Client: The target is a universal stress protein from Sphingobacteriaceae. The site combines a strand edge, whose backbone needs hydrogen-bond partners, with helices that mix greasy and polar side chains. How does a minibinder satisfy both?

The target sequence: MKTKNILIPTDFSLATLNCVSGFLDKNPGQKFRVTMVHFLQLSDSISELLMLSRRNRDYQHIGSEFEAEIDKLRKGYASQLESLHAEFFYGNTIAVFKNFLDHLEIDAILMLHGHTYAKLTENSVDPQLMVQRSGCLVHTISAPVKPVRVERAIRVSRQELVLL

The starting binder, 80 residues long: GKKREYRQTFAFNLGGKQVLVRVKAKKITEEYDKHLEKIFKELFELSKKGEDLEKIMSIPYVKSVKVDGKKINIKVDISN

Modelled complex:
């Protein structure tokens, strides 16, 4: 099987990570490259673009619990995860988001239904509109009432879960 | 501490082109800020002069520039 490239919107909450293990468990023998993406707006204004270096500090909003859980997933799922990492995407149109998806060769977006994405910065944006209008295959997983893996994959066709 | 990899993608329109600047680094430092600022300033100057944005390849830490029609994807690796 060819490795599948998956994008998962994140606010760096553990809820957005908890769906990863359930997804991997339901796709045995399939390898993935997973990018956890936080979405931020970016103006086309020249003055704002010249100030972009000041935005590289947004990484301070990634908590130690999130980083520890990523490390656990990398170790625990090494046979299926070719990569798992966080990335910040600074862009404000569907067109530039589509270019990003094409560049990463994203096969599917894993969207957590019922999750309210926290605004970590004043420039953070809710990923819903960009994801829905992206034209990329979107796989929706229900947010758990608590962080348990058992409920997440039920809303997807079980026969097709491997192909995501 | 040992951090894996910081990844930022900046996506914008410049001079009629869709520009992606994808940056990887092991640390986010003042030197990282300085190099990133230099890259963006040079991109804007090239666009302003009507020069090819591929010339950004001459700037330190730029690892590749890929052009596909009106899309320009710039890979930057500031490893230190």
């Amino acid at each position: 099987m060819k490795t599948k490239n998956i994008l998962i919107p994140t606010d760096f909450s553990l809820a957005t990570l908890n769906c990863v293990s359930g997804f991997l468990d339901k796709n045995p023998g399939q390898k993935f490259r997973v990018t956890m993406v936080h979405f931020l707006q970016l103006s086309d204004s020249i003055s704002e673009l010249l100030m972009l270096s000041r935005r590289n500090r947004d990484y301070q909003h990634i908590g130690s619990e999130f980083e520890a859980e990523i490390d656990k997933l990398r170790k625990g799922y090494a046979s299926q995860l070719e990569s798992l990492h966080a990335e910040f995407f600074y862009g404000n149109t569907i067109a530039v988001f589509k270019n990003f998806l094409d560049h990463l060769e994203i096969d599917a977006i894993l969207m957590l239904h019922g999750h309210t994405y926290a605004k970590l910065t004043e420039n953070s944006v809710d990923p819903q509109l960009m994801v829905q209008r992206s034209g990329c295959l979107v796989h929706t997983i229900s947010a758990p009432v608590k962080p348990v893996r058992v409920e997440r994959a039920i809303r997807v066709s079980r026969q097709e879960l491997v192909l995501l | 501490g040992k951090k894996r990899e910081y990844r930022q993608t900046f996506a914008f329109n410049l001079g009629g082109k869709q520009v992606l600047v994808r940056v990887k680094a092991k640390k986010i430092t003042e030197e990282y800020d300085k190099h990133l600022e230099k890259i963006f300033k040079e991109l804007f100057e090239l666009s302003k002069k009507g020069e090819d944005l591929e010339k950004i390849m001459s700037i330190p830490y730029v690892k590749s520039v890929k052009v596909d029609g009106k899309k320009i994807n710039i890979k930057v690796d500031i490893s230190n």

Consultant: The binder's first strand pairs with the target's backbone at Phe88 and Tyr90. Its first helix lies against the target's Leu49 to Arg57, and its second and fourth strands meet the helix bearing Asn99 and His103. All structures and outcomes here are computed, not measured.

Client: Does I28L improve on the starting design?

Consultant: No, predicted binding is neither better nor worse. The binder's Ile28, in a loop, rests on the target's Asn56. Leucine keeps that contact and reaches Tyr59 too, without evident benefit. The starting design remains the current lead.

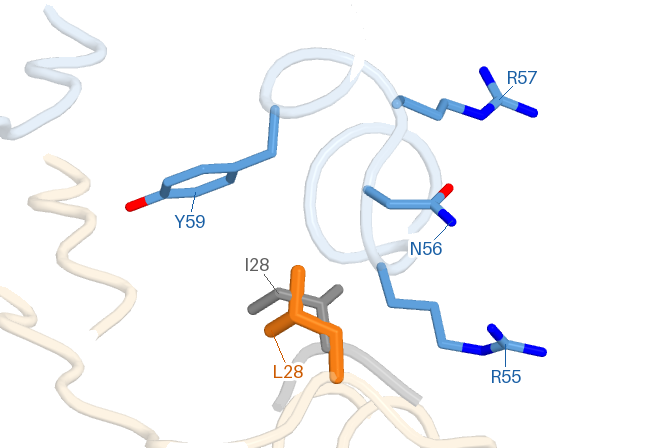
I28L near the target's Asn56 and Tyr59, with the old side chain gray, the new one orange and target residues blue. Throughout, dashed lines are the polar contacts of just the one model drawn; the text follows the consensus of the predictions, so the two can differ.

Client: Explain what N13Y does.

Consultant: It leaves modelled binding essentially unchanged. Asn13, on the binder's first strand, only grazes the target's Asp44 and Val96. Tyrosine lays its ring against Val96, but the edit earns no place in the lead.

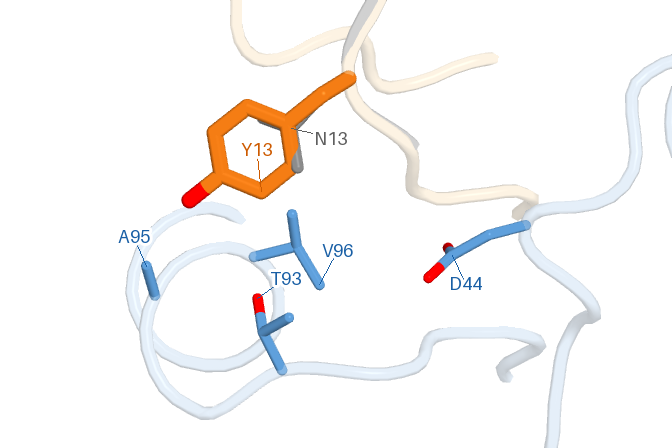
N13Y beside the target's Asp44 and Val96.

Client: Is I28P/V62I likely to hurt the interaction?

Consultant: No, it is expected to stay about the same. Proline shifts the binder loop's contact from the target's Asn56 to Tyr59. Binder position 62, also in a loop, makes no lasting contact as valine or isoleucine. Neither edit is kept.

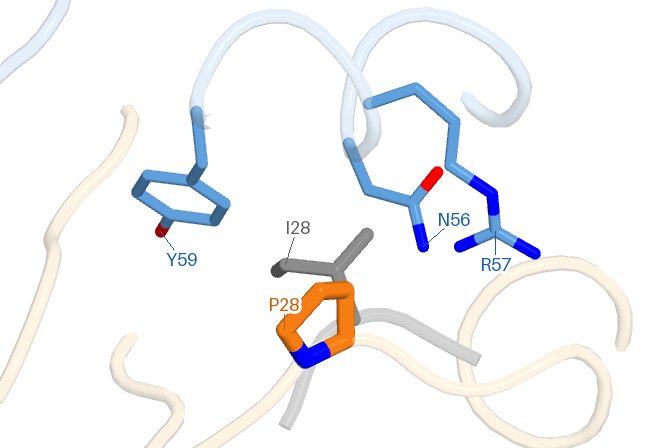
I28P with the target's Asn56 and Tyr59.

Client: Is A11K worse than the current lead?

Consultant: Yes, far worse by prediction. Ala11, on the binder's first strand, hydrogen-bonds through its backbone to the target's Tyr90 and tucks its methyl against Phe89 and Val96. With lysine, no reliable bound arrangement emerges. Presumably a long, charged side chain cannot fit that hydrophobic spot, so it is dropped.

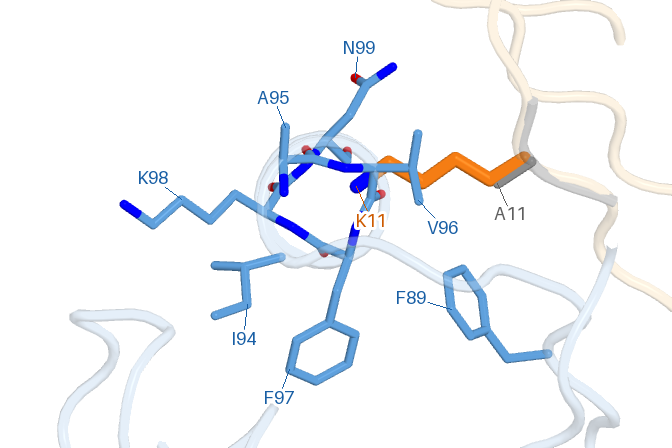
A11K, overlaid on the earlier design's pose, near the target's Phe89 and Val96.

Client: Would A11G bind better or worse?

Consultant: Better, the prediction says, and it becomes the current lead. Glycine gives up the methyl's contacts with the target's Phe89 and Val96 but keeps the backbone bond to Tyr90. The binder's Asn73 also gains a hydrogen bond to the target's Asn99. Taken with the lysine result, this suggests a space so tight that the binder settles best with no side chain there.

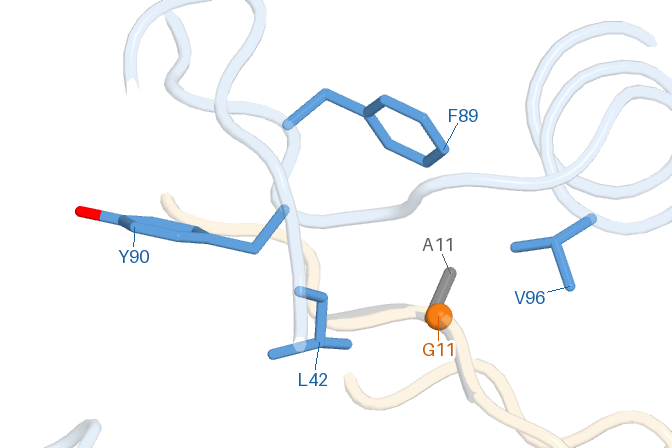
A11G facing the target's Phe89, Tyr90 and Val96.

Client: With T9S, is binding tightened or loosened?

Consultant: Seemingly neither, as modelled, so threonine stays. At this position in the binder's first strand, serine preserves the hydrogen bond to the target's Glu87, the backbone pairing with Phe88 and Tyr90, and the contact with Phe100. Losing the methyl removes packing on Phe89, which appears dispensable.

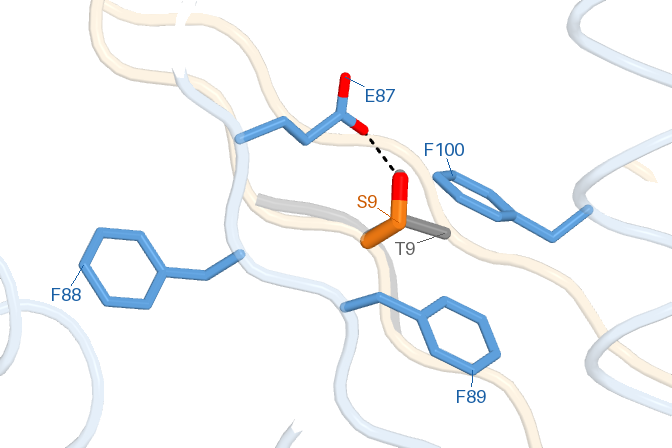
T9S among the target's Glu87, Phe89 and Phe100.

Client: Is Q18N an improvement?

Consultant: Yes, a predicted improvement, and it joins the lead. Gln18, on the binder's second strand, simply leans on the target's Ala95. Asparagine hydrogen-bonds to Ala95's backbone, packs against Val96 and Asn99, and bonds to Asn99 through both its side chain and its backbone. Being one carbon shorter probably puts the amide where its partners are.

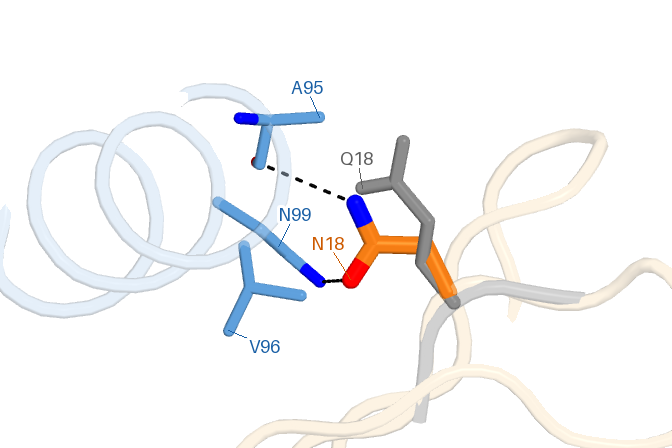
Q18N with the target's Ala95, Val96 and Asn99.

Client: What does D33E do to binding?

Consultant: It leaves predicted binding much as it was. Asp33, in the binder's first helix, touches the target's Ser53 and forms a salt bridge with Arg57. Glutamate does both and adds contact with Arg54. Either acid seems to serve, and aspartate stays.

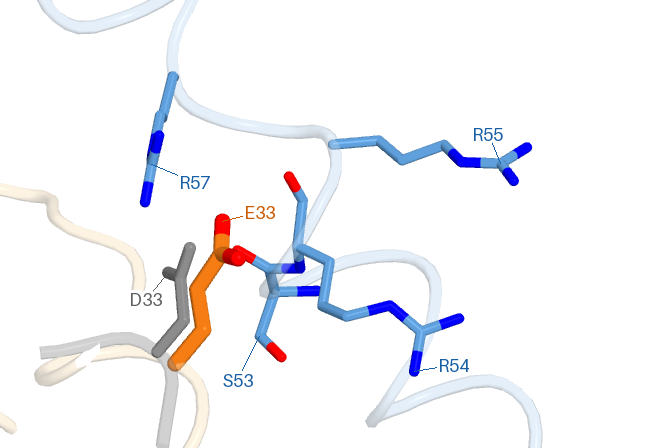
D33E beside the target's Ser53, Arg54 and Arg57.

Client: Is T9S/R22A likely to hurt?

Consultant: No, it is predicted to help, and both edits enter the lead. The binder's Ser9 again keeps its hydrogen bonds and loses the target's Phe89. On the binder's second strand, Ala22 gives up arginine's salt bridge to the target's Glu87 while still touching His103. T9S alone made no difference earlier, which points toward R22A or the combination, but R22A is never tried alone. The contacts don't explain the gain.

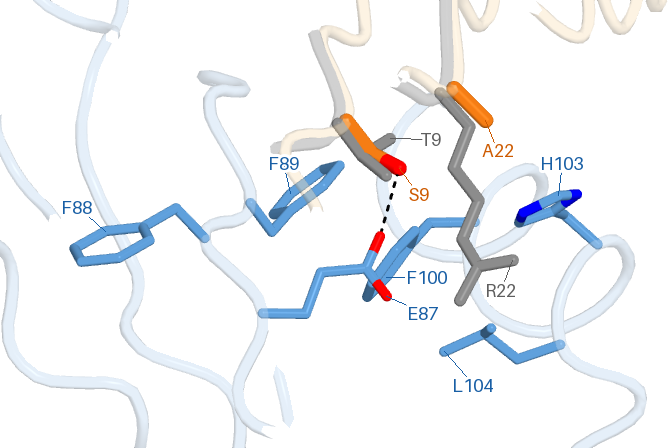
T9S/R22A near the target's Glu87, Phe100 and His103.

Client: Is S9Y worse than the current lead?

Consultant: Yes, its predicted binding is far worse, and serine stays. Tyrosine still hydrogen-bonds to the target's Glu87 and adds packing on Glu87, Phe89, His103 and Leu104. However, the binder's Arg7 loses its backbone bond to the target's Phe88. The ring may wedge the paired strands apart where serine and threonine both fit. More contact need not mean a better interface.

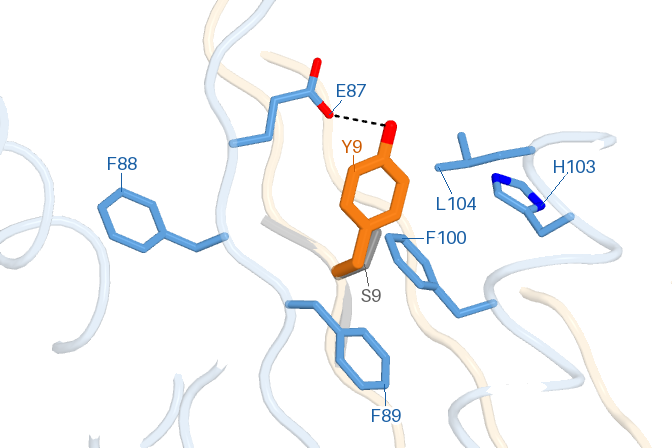
S9Y among the target's Glu87, Phe89, Phe100, His103 and Leu104.

Client: Would I28P alone bind better or worse?

Consultant: Neither; it is computed to be about the same, so the lead stands. The binder's Ile28 now rests on the target's Tyr59, and proline does likewise. This loop apparently tolerates a more rigid backbone without profiting from it.

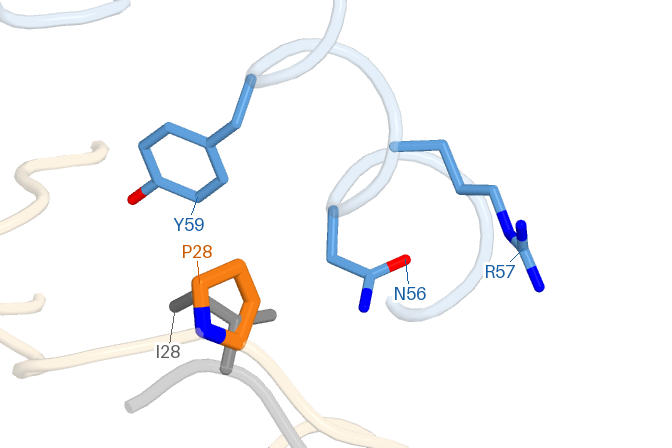
I28P near the target's Asn56 and Tyr59.

Client: Does Y6L/Y32F tighten or loosen binding?

Consultant: Neither, by the look of the prediction. Leucine at position 6, in the binder's first strand, packs on the target's Tyr59 as tyrosine does. Phenylalanine at 32, in the first helix, keeps the contact with the target's Asn56. Neither hydroxyl seems essential, but the lead retains both tyrosines.

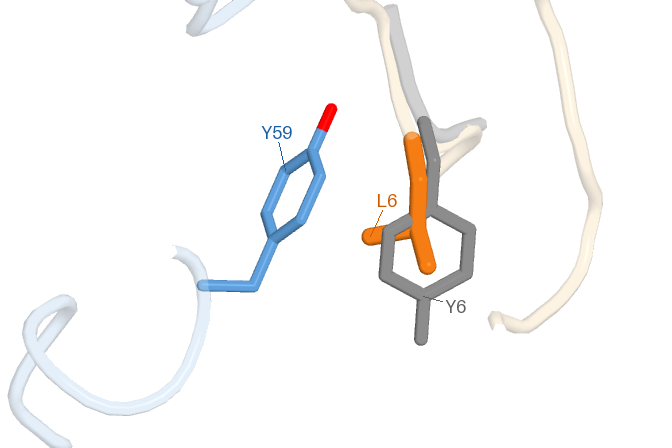
Y6L against the target's Tyr59.

Client: Does Y6H/L20M represent an improvement?

Consultant: No, a predicted regression, and it is set aside. The binder's His6 still touches the target's Tyr59, though with a more polar ring. Leu20, on the binder's second strand, nestles against the target's Asn99, Phe100 and His103, and methionine loses His103. Either edit could be responsible.

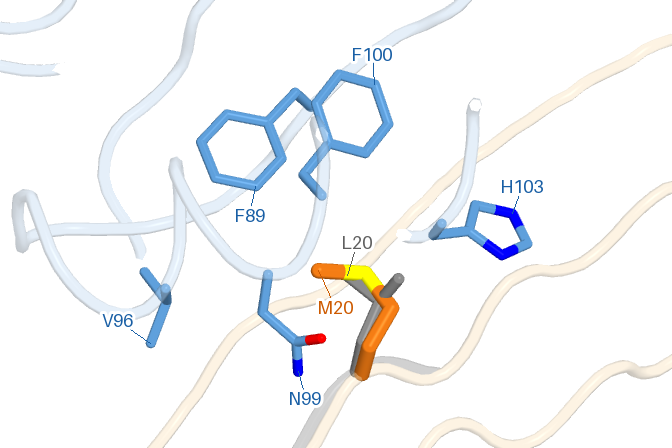
L20M with the target's Asn99, Phe100 and His103.

Client: Explain the effect of Q8R/I28L.

Consultant: Modelled binding is about level, and the lead is unchanged. Gln8, on the binder's first strand, packs on and hydrogen-bonds to the target's Tyr90. Arginine does that too, while bonding to Leu52's backbone and touching Tyr59 and Phe88. The binder's Leu28 adds the target's Asn56. Losses elsewhere, including the bond from the binder's Asn73 to the target's Asn99, may offset these gains.

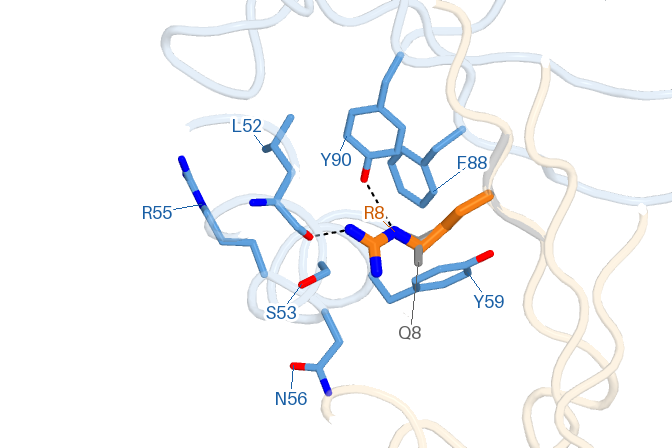
Q8R among the target's Leu52, Tyr59, Phe88 and Tyr90.

Client: Is E5F/L20A likely to harm the interaction?

Consultant: Yes, the predicted damage is large, and both edits are discarded. Glu5, in a binder loop, scarcely reaches the target's His85, and phenylalanine finds no consistent partner. The binder's Ala20 loses the target's Phe100 and His103 and only brushes Asn99. That lost packing is the likelier cause, although the pair cannot be separated.

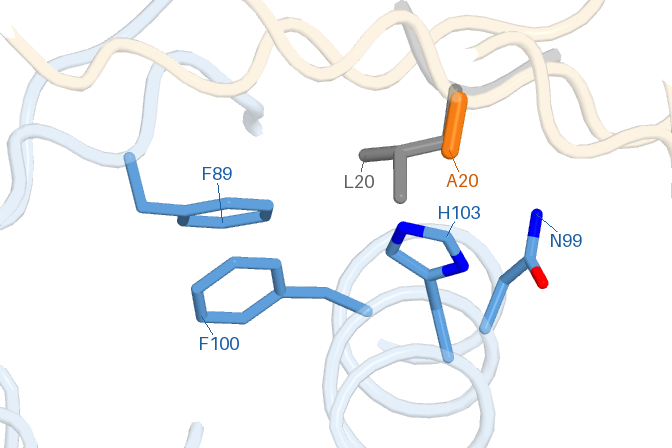
L20A facing the target's Asn99, Phe100 and His103.

Client: Is R7S/A22V worse than the current lead?

Consultant: Yes, it is predicted to be worse and is not kept. Arg7, on the binder's first strand, hydrogen-bonds to the target's His85 and lies across His85 and Glu87. Serine keeps the Glu87 contact and the backbone bond to Phe88 but loses His85. The binder's Val22 touches the target's His103 as alanine does, while its Lys75 loses that contact. Shortening position 7, crowding position 22, or both could be the cost.

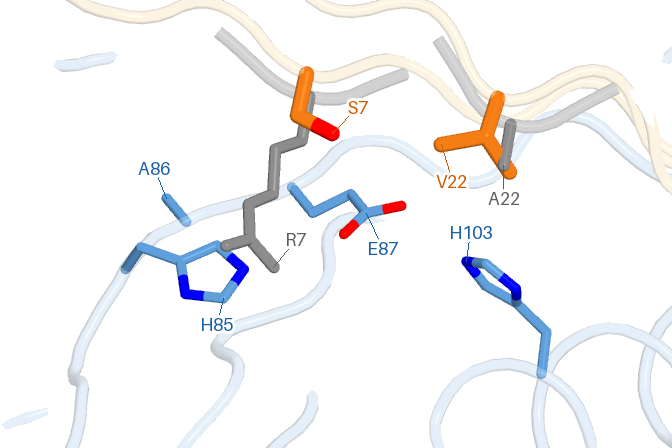
R7S/A22V near the target's His85, Glu87 and His103.

Client: Would L20V bind better or worse?

Consultant: Worse, according to the prediction, so leucine stays. Valine holds the target's Asn99 and Phe100 but loses His103. This edit comes alone, so binder position 20 itself matters. Methionine and alanine also miss His103, suggesting that leucine's combination of reach and branching is what fits this patch.

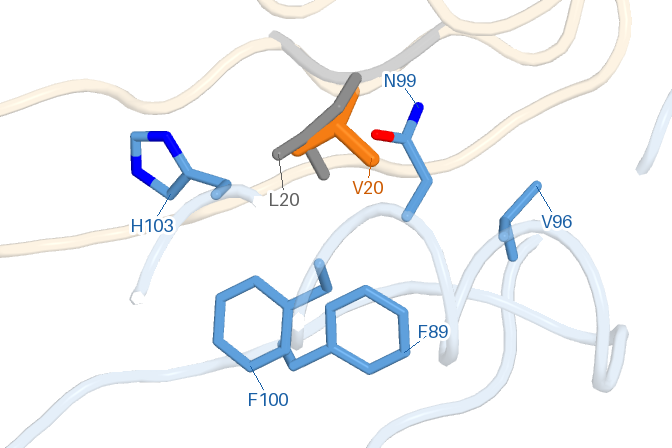
L20V beside the target's Asn99, Phe100 and His103.

Client: With I28V/F44M, is binding tightened or loosened?

Consultant: Seemingly neither in the model, and the lead holds. Valine moves the binder loop's contact from the target's Tyr59 to Asn56. Phe44, in the binder's first helix, covers the target's Ile46, Leu49 and Leu50. Methionine loses Leu49 but keeps the other two, perhaps enough for this greasy surface.

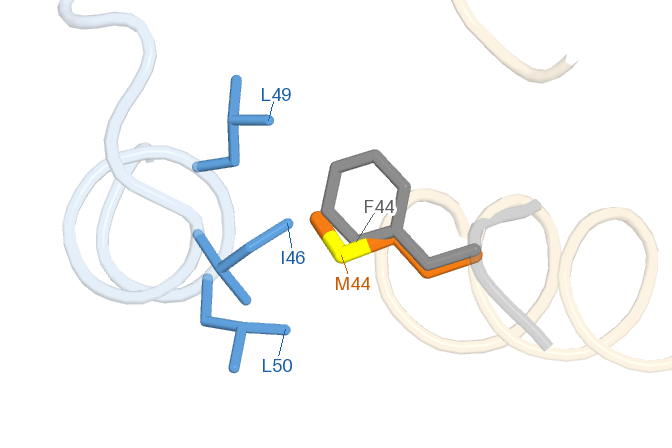
F44M against the target's Ile46, Leu49 and Leu50.

Client: Which design comes out best overall?

Consultant: The one carrying T9S/A11G/Q18N/R22A. It is predicted to bind far better than the start, with a confidently modelled interface.

Its sequence: GKKREYRQSFGFNLGGKNVLVAVKAKKITEEYDKHLEKIFKELFELSKKGEDLEKIMSIPYVKSVKVDGKKINIKVDISN

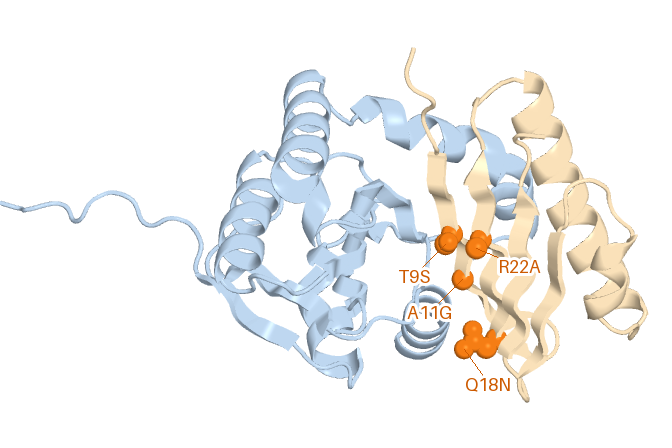
The final complex, with the target pale blue, the binder pale orange and side chains that differ from the start as orange spheres.

Client: So what does this target want from a binder?

Consultant: The predictions favor close backbone pairing of binder positions 7, 9 and 11 with the target's Phe88 and Tyr90. That calls for glycine at 11 and a small hydroxyl side chain at 9, bonding to the target's Glu87. Against the target's helix from Ala95 to His103, they favor asparagine at 18 for hydrogen bonds and leucine at 20 for packing. Alanine at 22, alongside serine at 9, and arginine at 7 also look preferable, though neither is tested alone.

The binder's Phe10, Phe40 and Phe44 cover the target's hydrophobic patch from Ile46 to Leu52, and an acid at binder position 33 pairs with the target's Arg57. Position 28 accepts several nonpolar side chains. The predictions argue against bulk at 9, a long charged residue at 11, shrinking Leu20, and assuming that extra contacts will pay. Every edit carried forward makes a side chain smaller, so fit seems to count for more here than size.